A minibinder against a zeta toxin domain-containing protein

The surface our binder covers is a set of strands bordered by a short helical stretch, with hydrophobic side chains lying among several arginines. It belongs to a zeta toxin domain-containing protein from Alphaproteobacteria, and the binder is a helical chain of 88 residues.

Here is the target: MKPTMIVLAGPNGAGKSTLYETRIAPSFAGPFINADIIQRNELRDPSPAASYGAAEIAASRRADCLAQSRDFVTETVFSHPSKLELIDEAVTRGFTVIVMHVGVDTPDLSVARVGARVEEGGHAVPEDKIRARYVRGISFIRTAVLKAHRGMIFDNSSLNRPPSHCLTFANGRLIFAVPLLPGWIRVVYKTDLQI

And here is the starting binder: MRKRLGNFSRRARRFLRRSARAIYLYRSGRISREELDDALWKLYLNFLIEANDADIDYLAELFSSDDDDDDDDDDAAVLRAAERFLSQ

The predicted pose of the binder on its target:
């Protein structure tokens, strides 16, 4: 059996943890490798220095799973194109790669603003730059979805429901779609919705 | 007639048949909506993990079909019903 890497993709606050808990954890035994969880539960140290340590531990555990052909789940906002290299590495090692993109129709960018301010040394970042970074990250996610063996898209716009599955691509081909797609999905995947 | 590996796509047909059974049990009142959702997601995720290219080709052909033909339309109807439940 080929090992499986599941990548949960989407901006912070889009519902990646909810997607994991409701859709993946009940059926998939691979560990969830998440730096925030490592920092909170294992390091028990909320400092910025500990967050770098947690990220290093997460990277080491992903590398170990890749080297040992072991199933795992990870997450990313895809703010940096180097995350596409993780997919390439997993494919080279014989993994089935599944990318699950979760998003919302009306994104709350408050977390993105905080992250951008930290990256800029505490300085305010103009709203149009925050939105441009958001749009660019979504473009990286689309690339990952189409590049993966399986790409699945979920809408988390409803407050009282788990994320709704809307699209599946297999090897870049559309094989599953709901009749009425949320607007943000139609925009992001506009050119990919031809059959 | 399309050339595909349909005779060897037993995994895709099994996924659709088991999905149809779960939907039937729900519509007949024998399982709850939560039980249906759990069953369909388990079936779907396991299929996506295990599927080979022939299995994917079979579902891709079903997805592109709009006609109410015999065997392919029955499987296509099951696929579309599963889509609706999985999206809710």
């Amino acid at each position: 059996m080929k090992p499986t890497m599941i990548v949960l993709a989407g901006p912070n606050g889009a519902g990646k943890s909810t997607l994991y808990e409701t859709r993946i954890a009940p059926s998939f035994a691979g560990p969830f490798i998440n730096a925030d969880i490592i920092q909170r539960n294992e390091l028990r140290d909320p400092s910025p220095a500990a967050s770098y340590g947690a990220a290093e531990i997460a990277a080491s555990r992903r590398a170990d799973c890749l080297a040992q052909s072991r199933d795992f789940v990870t997450e990313t906002v895809f703010s940096h194109p180097s995350k596409l290299e993780l997919i390439d590495e997993a494919v080279t090692r014989g993994f089935t790669v599944i990318v699950m993109h979760v998003g919302v129709d009306t994104p709350d960018l408050s977390v993105a603003r905080v992250g951008a301010r930290v990256e800029e040394g505490g300085h305010a970042v103009p709203e149009d730059k925050i939105r441009a970074r958001y749009v660019r990250g979504i473009s990286f996610i689309r690339t990952a979805v189409l590049k993966a063996h399986r790409g699945m898209i979920f809408d988390n716009s409803s407050l009282n429901r788990p994320p709704s599955h809307c699209l599946t691509f297999a090897n870049g081909r559309l094989i599953f779609a709901v009749p009425l797609l949320p607007g943000w999905i139609r925009v992001v995947y506009k050119t990919d919705l031809q059959i | 007639m399309r050339k595909r590996l349909g005779n060897f796509s037993r995994r895709a047909r099994r996924f659709l048949r088991r999905s149809a059974r779960a939907i039937y049990l729900y519509r007949s009142g024998r399982i709850s909506r939560e039980e249906l959702d759990d069953a369909l997601w388990k079936l779907y995720l396991n299929f996506l993990i295990e599927a080979n290219d022939a299995d994917i080709d079979y579902l891709a052909e079903l997805f592109s079909s709009d006609d109410d033909d015999d065997d392919d339309d029955d499987d296509a109807a099951v696929l579309r019903a599963a889509e609706r439940f999985l999206s809710q």

Every structure and every effect on binding that follows is a computational judgement of a modelled interface, not a measurement. Each step places mutations in the binder and compares the result with the current lead, the best design up to that point.

Step 1. We begin in helix 2 with Tyr44→Leu and Leu45→Ser, a pair predicted to be severely damaging. Tyr44 lies against the target's Met152 and His165 and hydrogen-bonds to Thr168; leucine, with no hydroxyl, keeps only His165. Ser45 loses even the light touch of Leu45, and the binder shifts. Either mutation could be responsible.

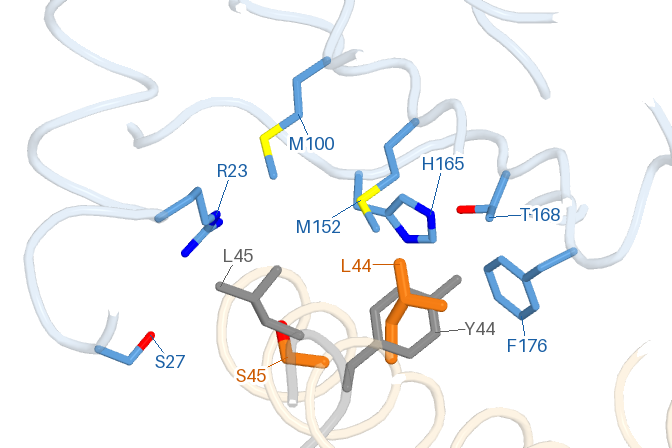
Tyr44→Leu and Leu45→Ser near the target's Met100, Met152, His165 and Thr168, with old side chains gray, new ones orange and target residues blue. These views use one predicted model apiece and draw its polar contacts as dashes; the discussion ignores those that don't recur across predictions.

Step 2. Ile49→Leu comes with Ile56→Val, and the prediction is heavy damage. Leu49 still meets the target's Phe28, but the shorter Val56, in helix 3, keeps Ile175 while losing Arg150 and Ala170. The binder's Leu48 also lets go of Arg150 and Thr168, suggesting that small changes in shape can unsettle neighbours.

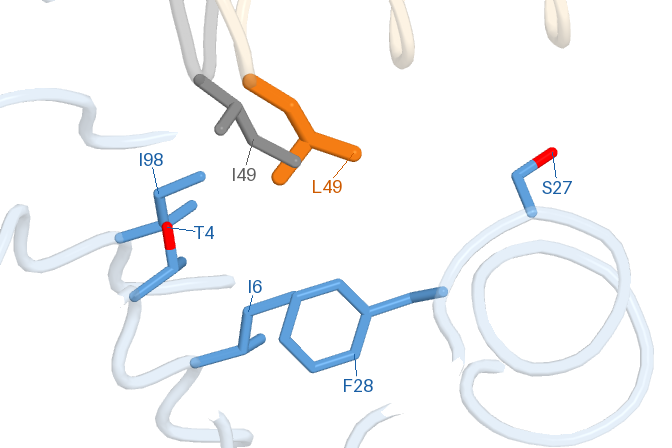
Ile49→Leu beside the target's Thr4, Phe28 and Ile98.

Step 3. Trp41→Phe and Lys42→Glu, both in helix 2, are predicted to be tolerated. The smaller ring gives up the target's His165 but holds Arg23, Met152 and Phe154, apparently enough for this site. Glu42 rests against Ser27, which lysine only grazes. With no net gain, the lead is unchanged.

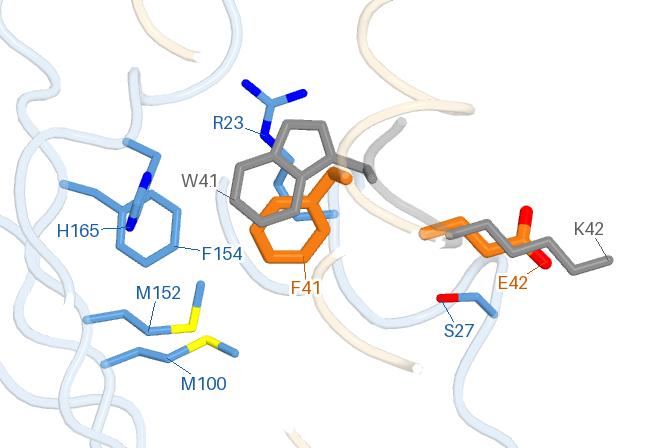
Trp41→Phe and Lys42→Glu with the target's Arg23, Ser27, Met152 and Phe154.

Step 4. Tyr44→Thr with Gln88→Glu comes out neutral in the prediction. Threonine loses the hydrogen bond to the target's Thr168 and only brushes Met152 and His165, while Glu88, at the chain's end, makes no lasting contact. The tyrosine seems dispensable here, though we keep the current lead.

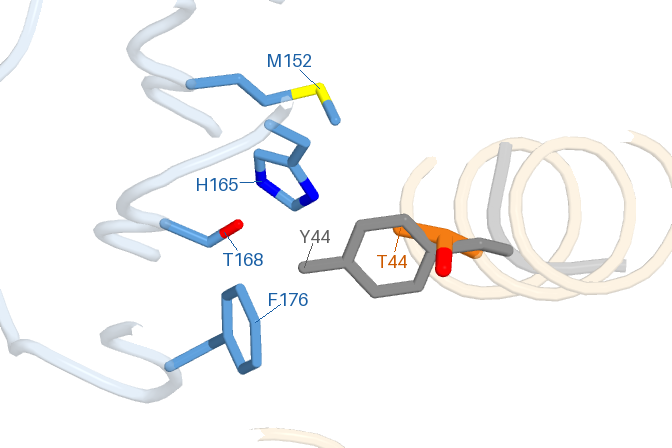
Tyr44→Thr near the target's Met152, His165 and Thr168.

Step 5. Next are Leu45→Glu and Leu48→Arg, predicted to be highly damaging. The variant cannot be placed reliably on the target. In the lead, Leu48 nestles against the target's Arg150, Met152 and Thr168, its backbone hydrogen-bonded to Arg150, and Leu45 sits near Ile98 and Met100. Charges plausibly suit these largely nonpolar surroundings poorly.

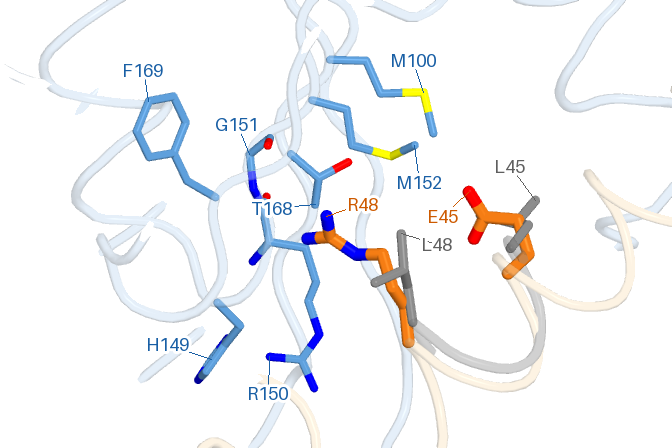
Leu45→Glu and Leu48→Arg laid onto the lead's pose, near the target's Met100, Arg150 and Met152.

Step 6. For Tyr44→Thr with Leu48→Trp, the predicted damage is large. Trp48 keeps the leucine's contacts and also reaches the target's Ala170 and Ile175, while Thr44 just skims His165. The added contacts do not explain the loss. Since Thr44 is tolerated in step 4, the bulky tryptophan is the likelier cause.

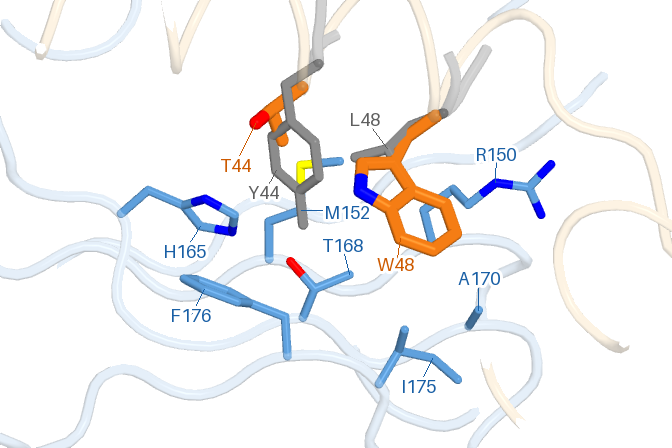
Leu48→Trp and Tyr44→Thr with the target's Arg150, Met152, His165 and Ile175.

Step 7. Ile49→Glu and Ala51→Ile are predicted to do serious damage, leaving no trustworthy bound arrangement. Glutamate would be a poor substitute for isoleucine against the target's Phe28 ring. A branched side chain might also disturb the loop where the backbone of Ala51 hydrogen-bonds to the target's Arg150.

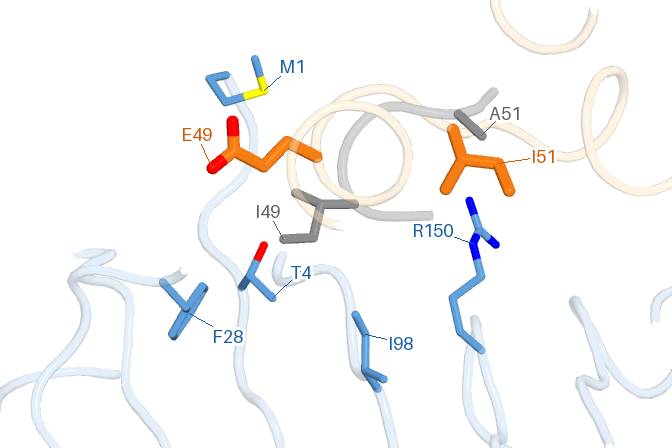
Ile49→Glu and Ala51→Ile laid onto the lead's pose, near the target's Phe28, Ile98 and Arg150.

Step 8. Now take Asp57→Phe in helix 3 and Ser87→Asn in helix 4, predicted to be damaging. A salt bridge to the target's Arg173 gives way to ring contacts with Ala170, Arg173 and Ile175, and Asn87 touches only lightly. The binder moves, and its Phe63 leaves the target's Phe176. The new packing may not repay those losses.

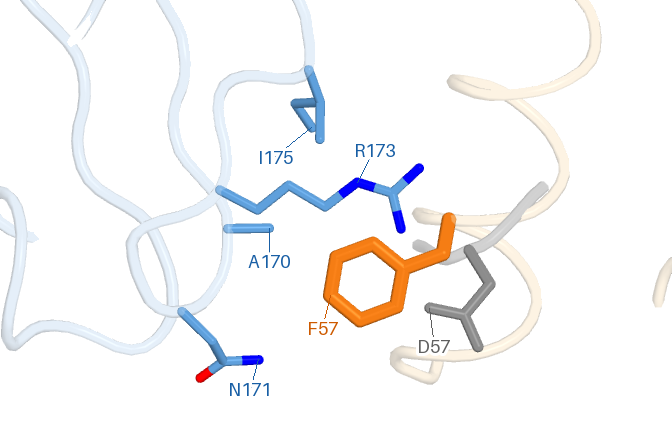
Asp57→Phe beside the target's Ala170, Arg173 and Ile175.

Step 9. With Leu45→Arg and Gln88→Phe, the prediction is again severe damage, and no dependable complex emerges. Both original residues make only glancing contact. Still, arginine would bring charge toward the target's Ile98 and Met100, and close to Arg23, so position 45 may matter more than its contacts imply.

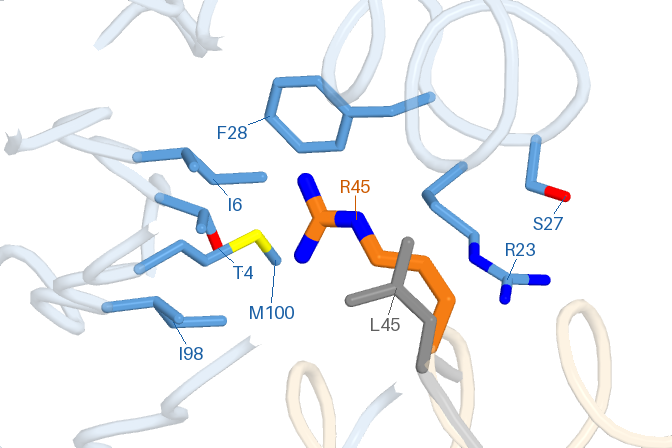
Leu45→Arg laid onto the lead's pose, near the target's Arg23, Ile98 and Met100.

Step 10. Leu48→Asp and Glu50→Met, in helix 2, are computed to be very damaging, with the binder's placement left uncertain. Glu50 has no steady partner to lose, which points toward position 48. Even with the target's Arg150 nearby, a short, charged aspartate probably cannot replace leucine against Met152.

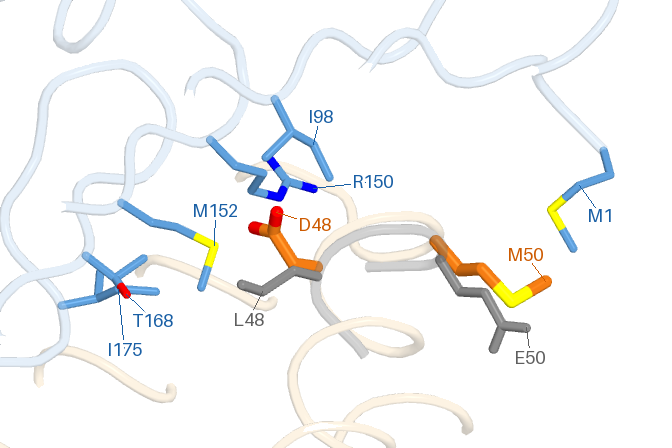
Leu48→Asp and Glu50→Met laid onto the lead's pose, near the target's Met1, Arg150 and Met152.

Step 11. Lys3→Asn and Glu83→Met are predicted to be advantageous. Position 3, in a loop, stays off the target. In helix 4, methionine meets the target's Phe176 as glutamate does, but a nonpolar side chain plausibly suits that ring better. The binder's Ala60 also gains contact with Ile175. Neither mutation is tested alone, and both carry forward in the new lead.

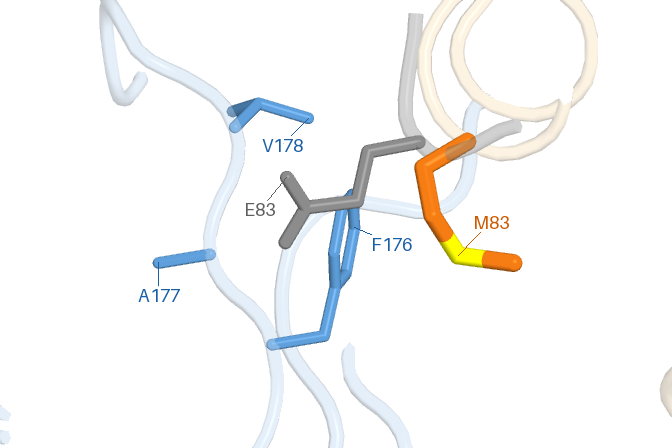
Glu83→Met beside the target's Phe176, Ala177 and Val178.

Step 12. Ala51→Glu together with Ala60→Val is predicted to be strongly damaging. Glu51 forms a salt bridge with the target's Lys2, while the backbone hydrogen bond to Arg150 passes to the binder's Glu50. Val60 adds Arg173 to its Ile175 contact, and the binder's Asp53 loses its hydrogen bond to Asn171. Larger side chains may distort this region.

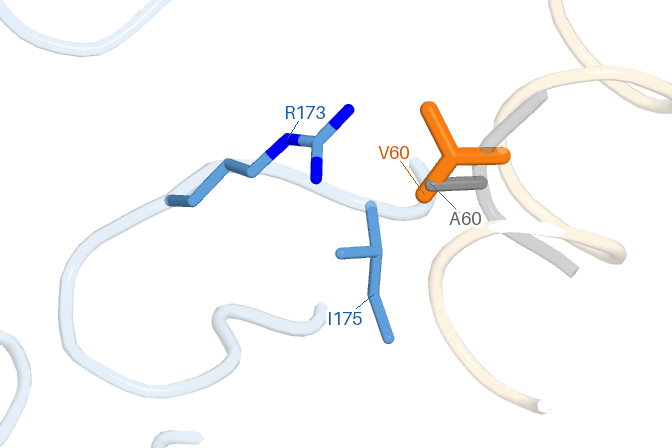
Ala60→Val against the target's Arg173 and Ile175.

Step 13. We pair Tyr44→Thr with Phe63→Trp, and the predicted effect is damaging. In helix 3, tryptophan spreads from the target's Phe176 onto Ile175 and Ala177, but Thr44 has no stable contact. The binder's Trp41, Lys42 and Ala60 each lose a partner too, so the larger ring may compromise the fit elsewhere.

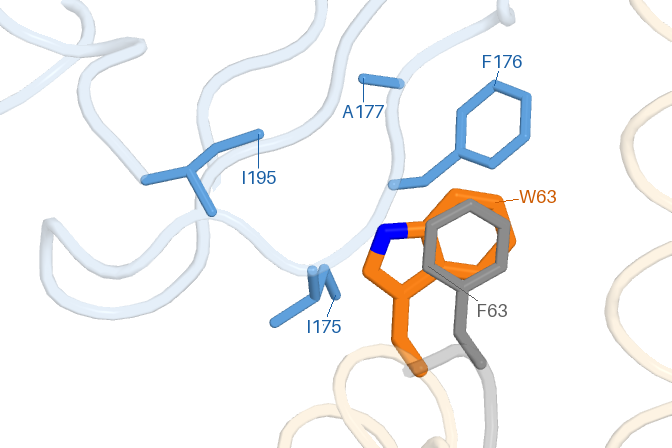
Phe63→Trp with the target's Ile175, Phe176 and Ala177.

Step 14. Severe damage is predicted for Leu48→Lys with Phe63→His, and the binder finds no convincing position. Lysine puts a positive charge beside the target's Arg150 and Met152, and histidine offers Phe176 a more polar ring. The result fits a preference for leucine at 48, though histidine may contribute.

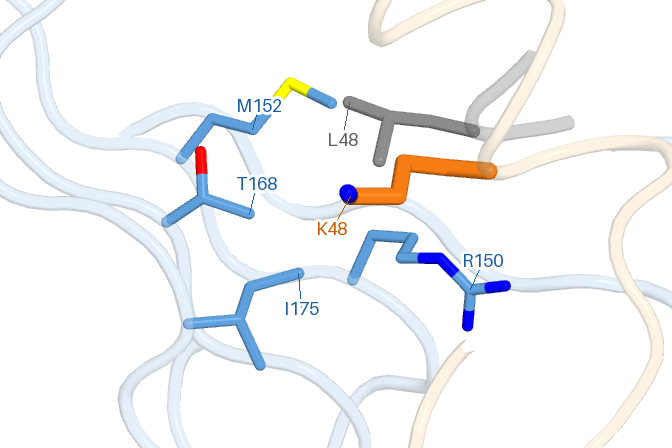
Leu48→Lys laid onto the lead's pose, near the target's Arg150, Met152 and Thr168.

Step 15. Tyr44→Met plus Ile56→Val is predicted to be damaging. Methionine only grazes the target's Met152, without the His165 contact or the Thr168 hydrogen bond. Valine keeps Ala170 but loses Arg150 and Ile175. As in step 2, it seems too short to span the patch that isoleucine covers.

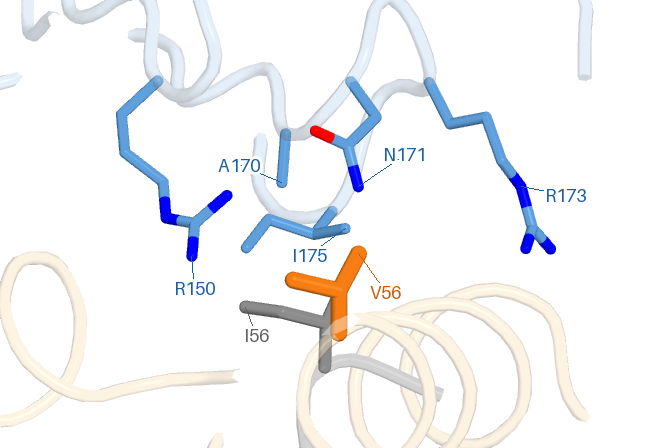
Ile56→Val among the target's Arg150, Ala170 and Ile175.

Step 16. Phe63→Tyr and Leu86→Ile should be tolerated, according to the prediction. Tyrosine preserves the contact with the target's Phe176, as one might expect from a similar ring, and Ile86 in helix 4 sits closer against His165 than leucine does. Nothing is gained overall, so the lead stays.

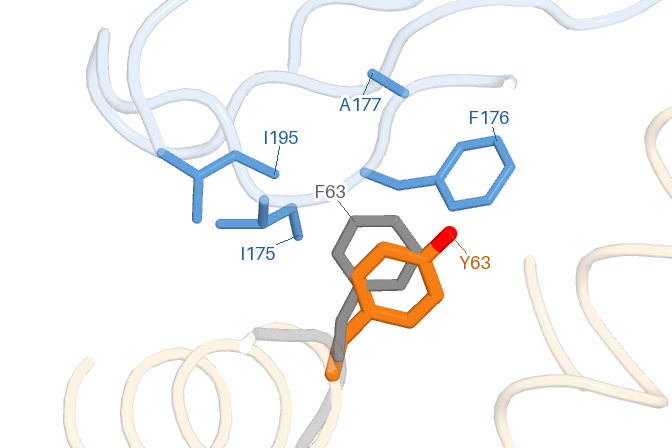
Phe63→Tyr beside the target's Ile175, Phe176 and Ala177.

Step 17. Asp38→Arg and Trp41→Phe, in helix 2, are predicted to be advantageous. Asp38 has no steady partner, whereas the longer arginine reaches the target's Pro26. Phe41 trades His165 for Ile24 and keeps Arg23, Met152 and Phe154. The binder's Asp37 gains a salt bridge to Arg23, and its Ile49 gains Thr4 and Ile98. The credit cannot be divided, and both mutations enter the lead.

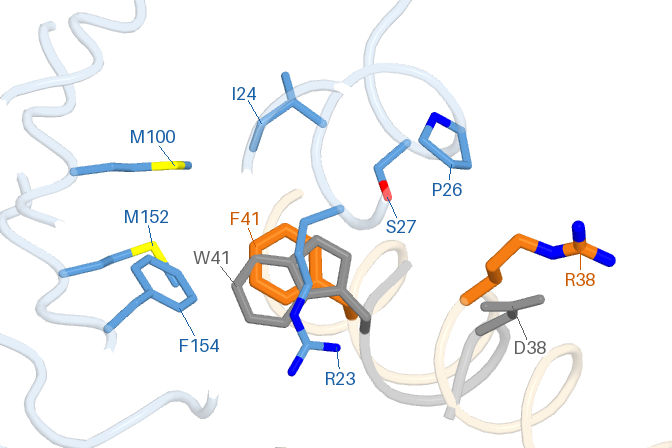
Trp41→Phe and Asp38→Arg with the target's Arg23, Ile24, Pro26, Met152 and Phe154.

Step 18. Phe41→Thr with Ala60→Pro brings a large predicted loss. Threonine hydrogen-bonds to the target's Arg23 but abandons Ile24, Met152 and Phe154, and the salt bridge from the binder's Asp37 disappears. Pro60 still meets Ile175, although proline can disrupt a helix. Either could account for the damage.

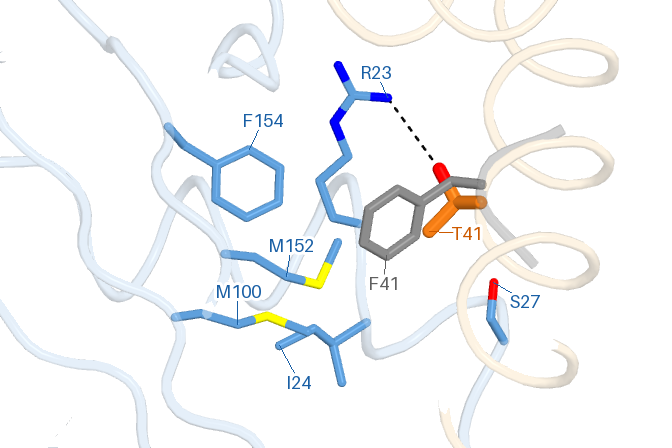
Phe41→Thr near the target's Arg23, Ile24, Met152 and Phe154.

The best design overall is the lead from step 17, carrying Lys3→Asn, Asp38→Arg, Trp41→Phe and Glu83→Met. It is predicted to bind better than the starting design, through a confidently modelled interface.

Its sequence is: MRNRLGNFSRRARRFLRRSARAIYLYRSGRISREELDRALFKLYLNFLIEANDADIDYLAELFSSDDDDDDDDDDAAVLRAAMRFLSQ

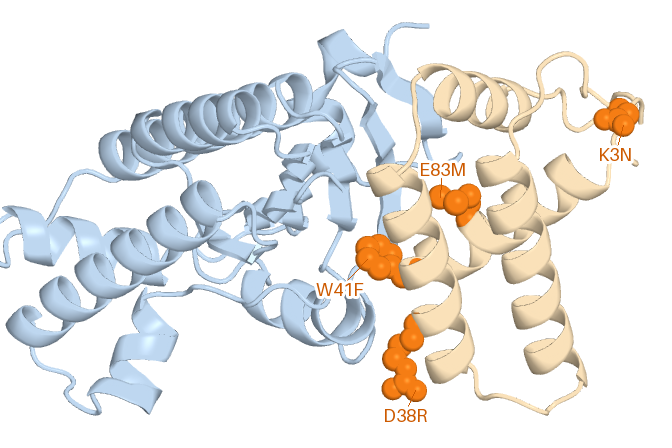
The final complex, with the target pale blue, the binder pale orange and side chains that differ from the start as orange spheres.

So what does this target want? With the caution that mutations always come in pairs, the predictions favor a well-fitted hydrophobic core. That means an aromatic ring at binder position 41 against the target's Met152 and Phe154, leucine at 48 against Arg150 and Met152, isoleucine at 49 against Phe28, and isoleucine at 56 across Arg150, Ala170 and Ile175. The target's Phe176 appears suited to phenylalanine or tyrosine at 63 and methionine at 83.

Around that core, the favored design has salt bridges from its Asp37 and Asp57 to the target's Arg23 and Arg173, its Arg38 against Pro26, and backbone hydrogen bonds from positions 48 and 51 to Arg150. Tyrosine remains the safest choice at 44, though threonine is tolerated in one pairing. The predictions argue against polar or charged residues at 45, charges at 48 and 49, tryptophan at 48 or 63, valine at 56, and replacing the small alanines at 51 and 60.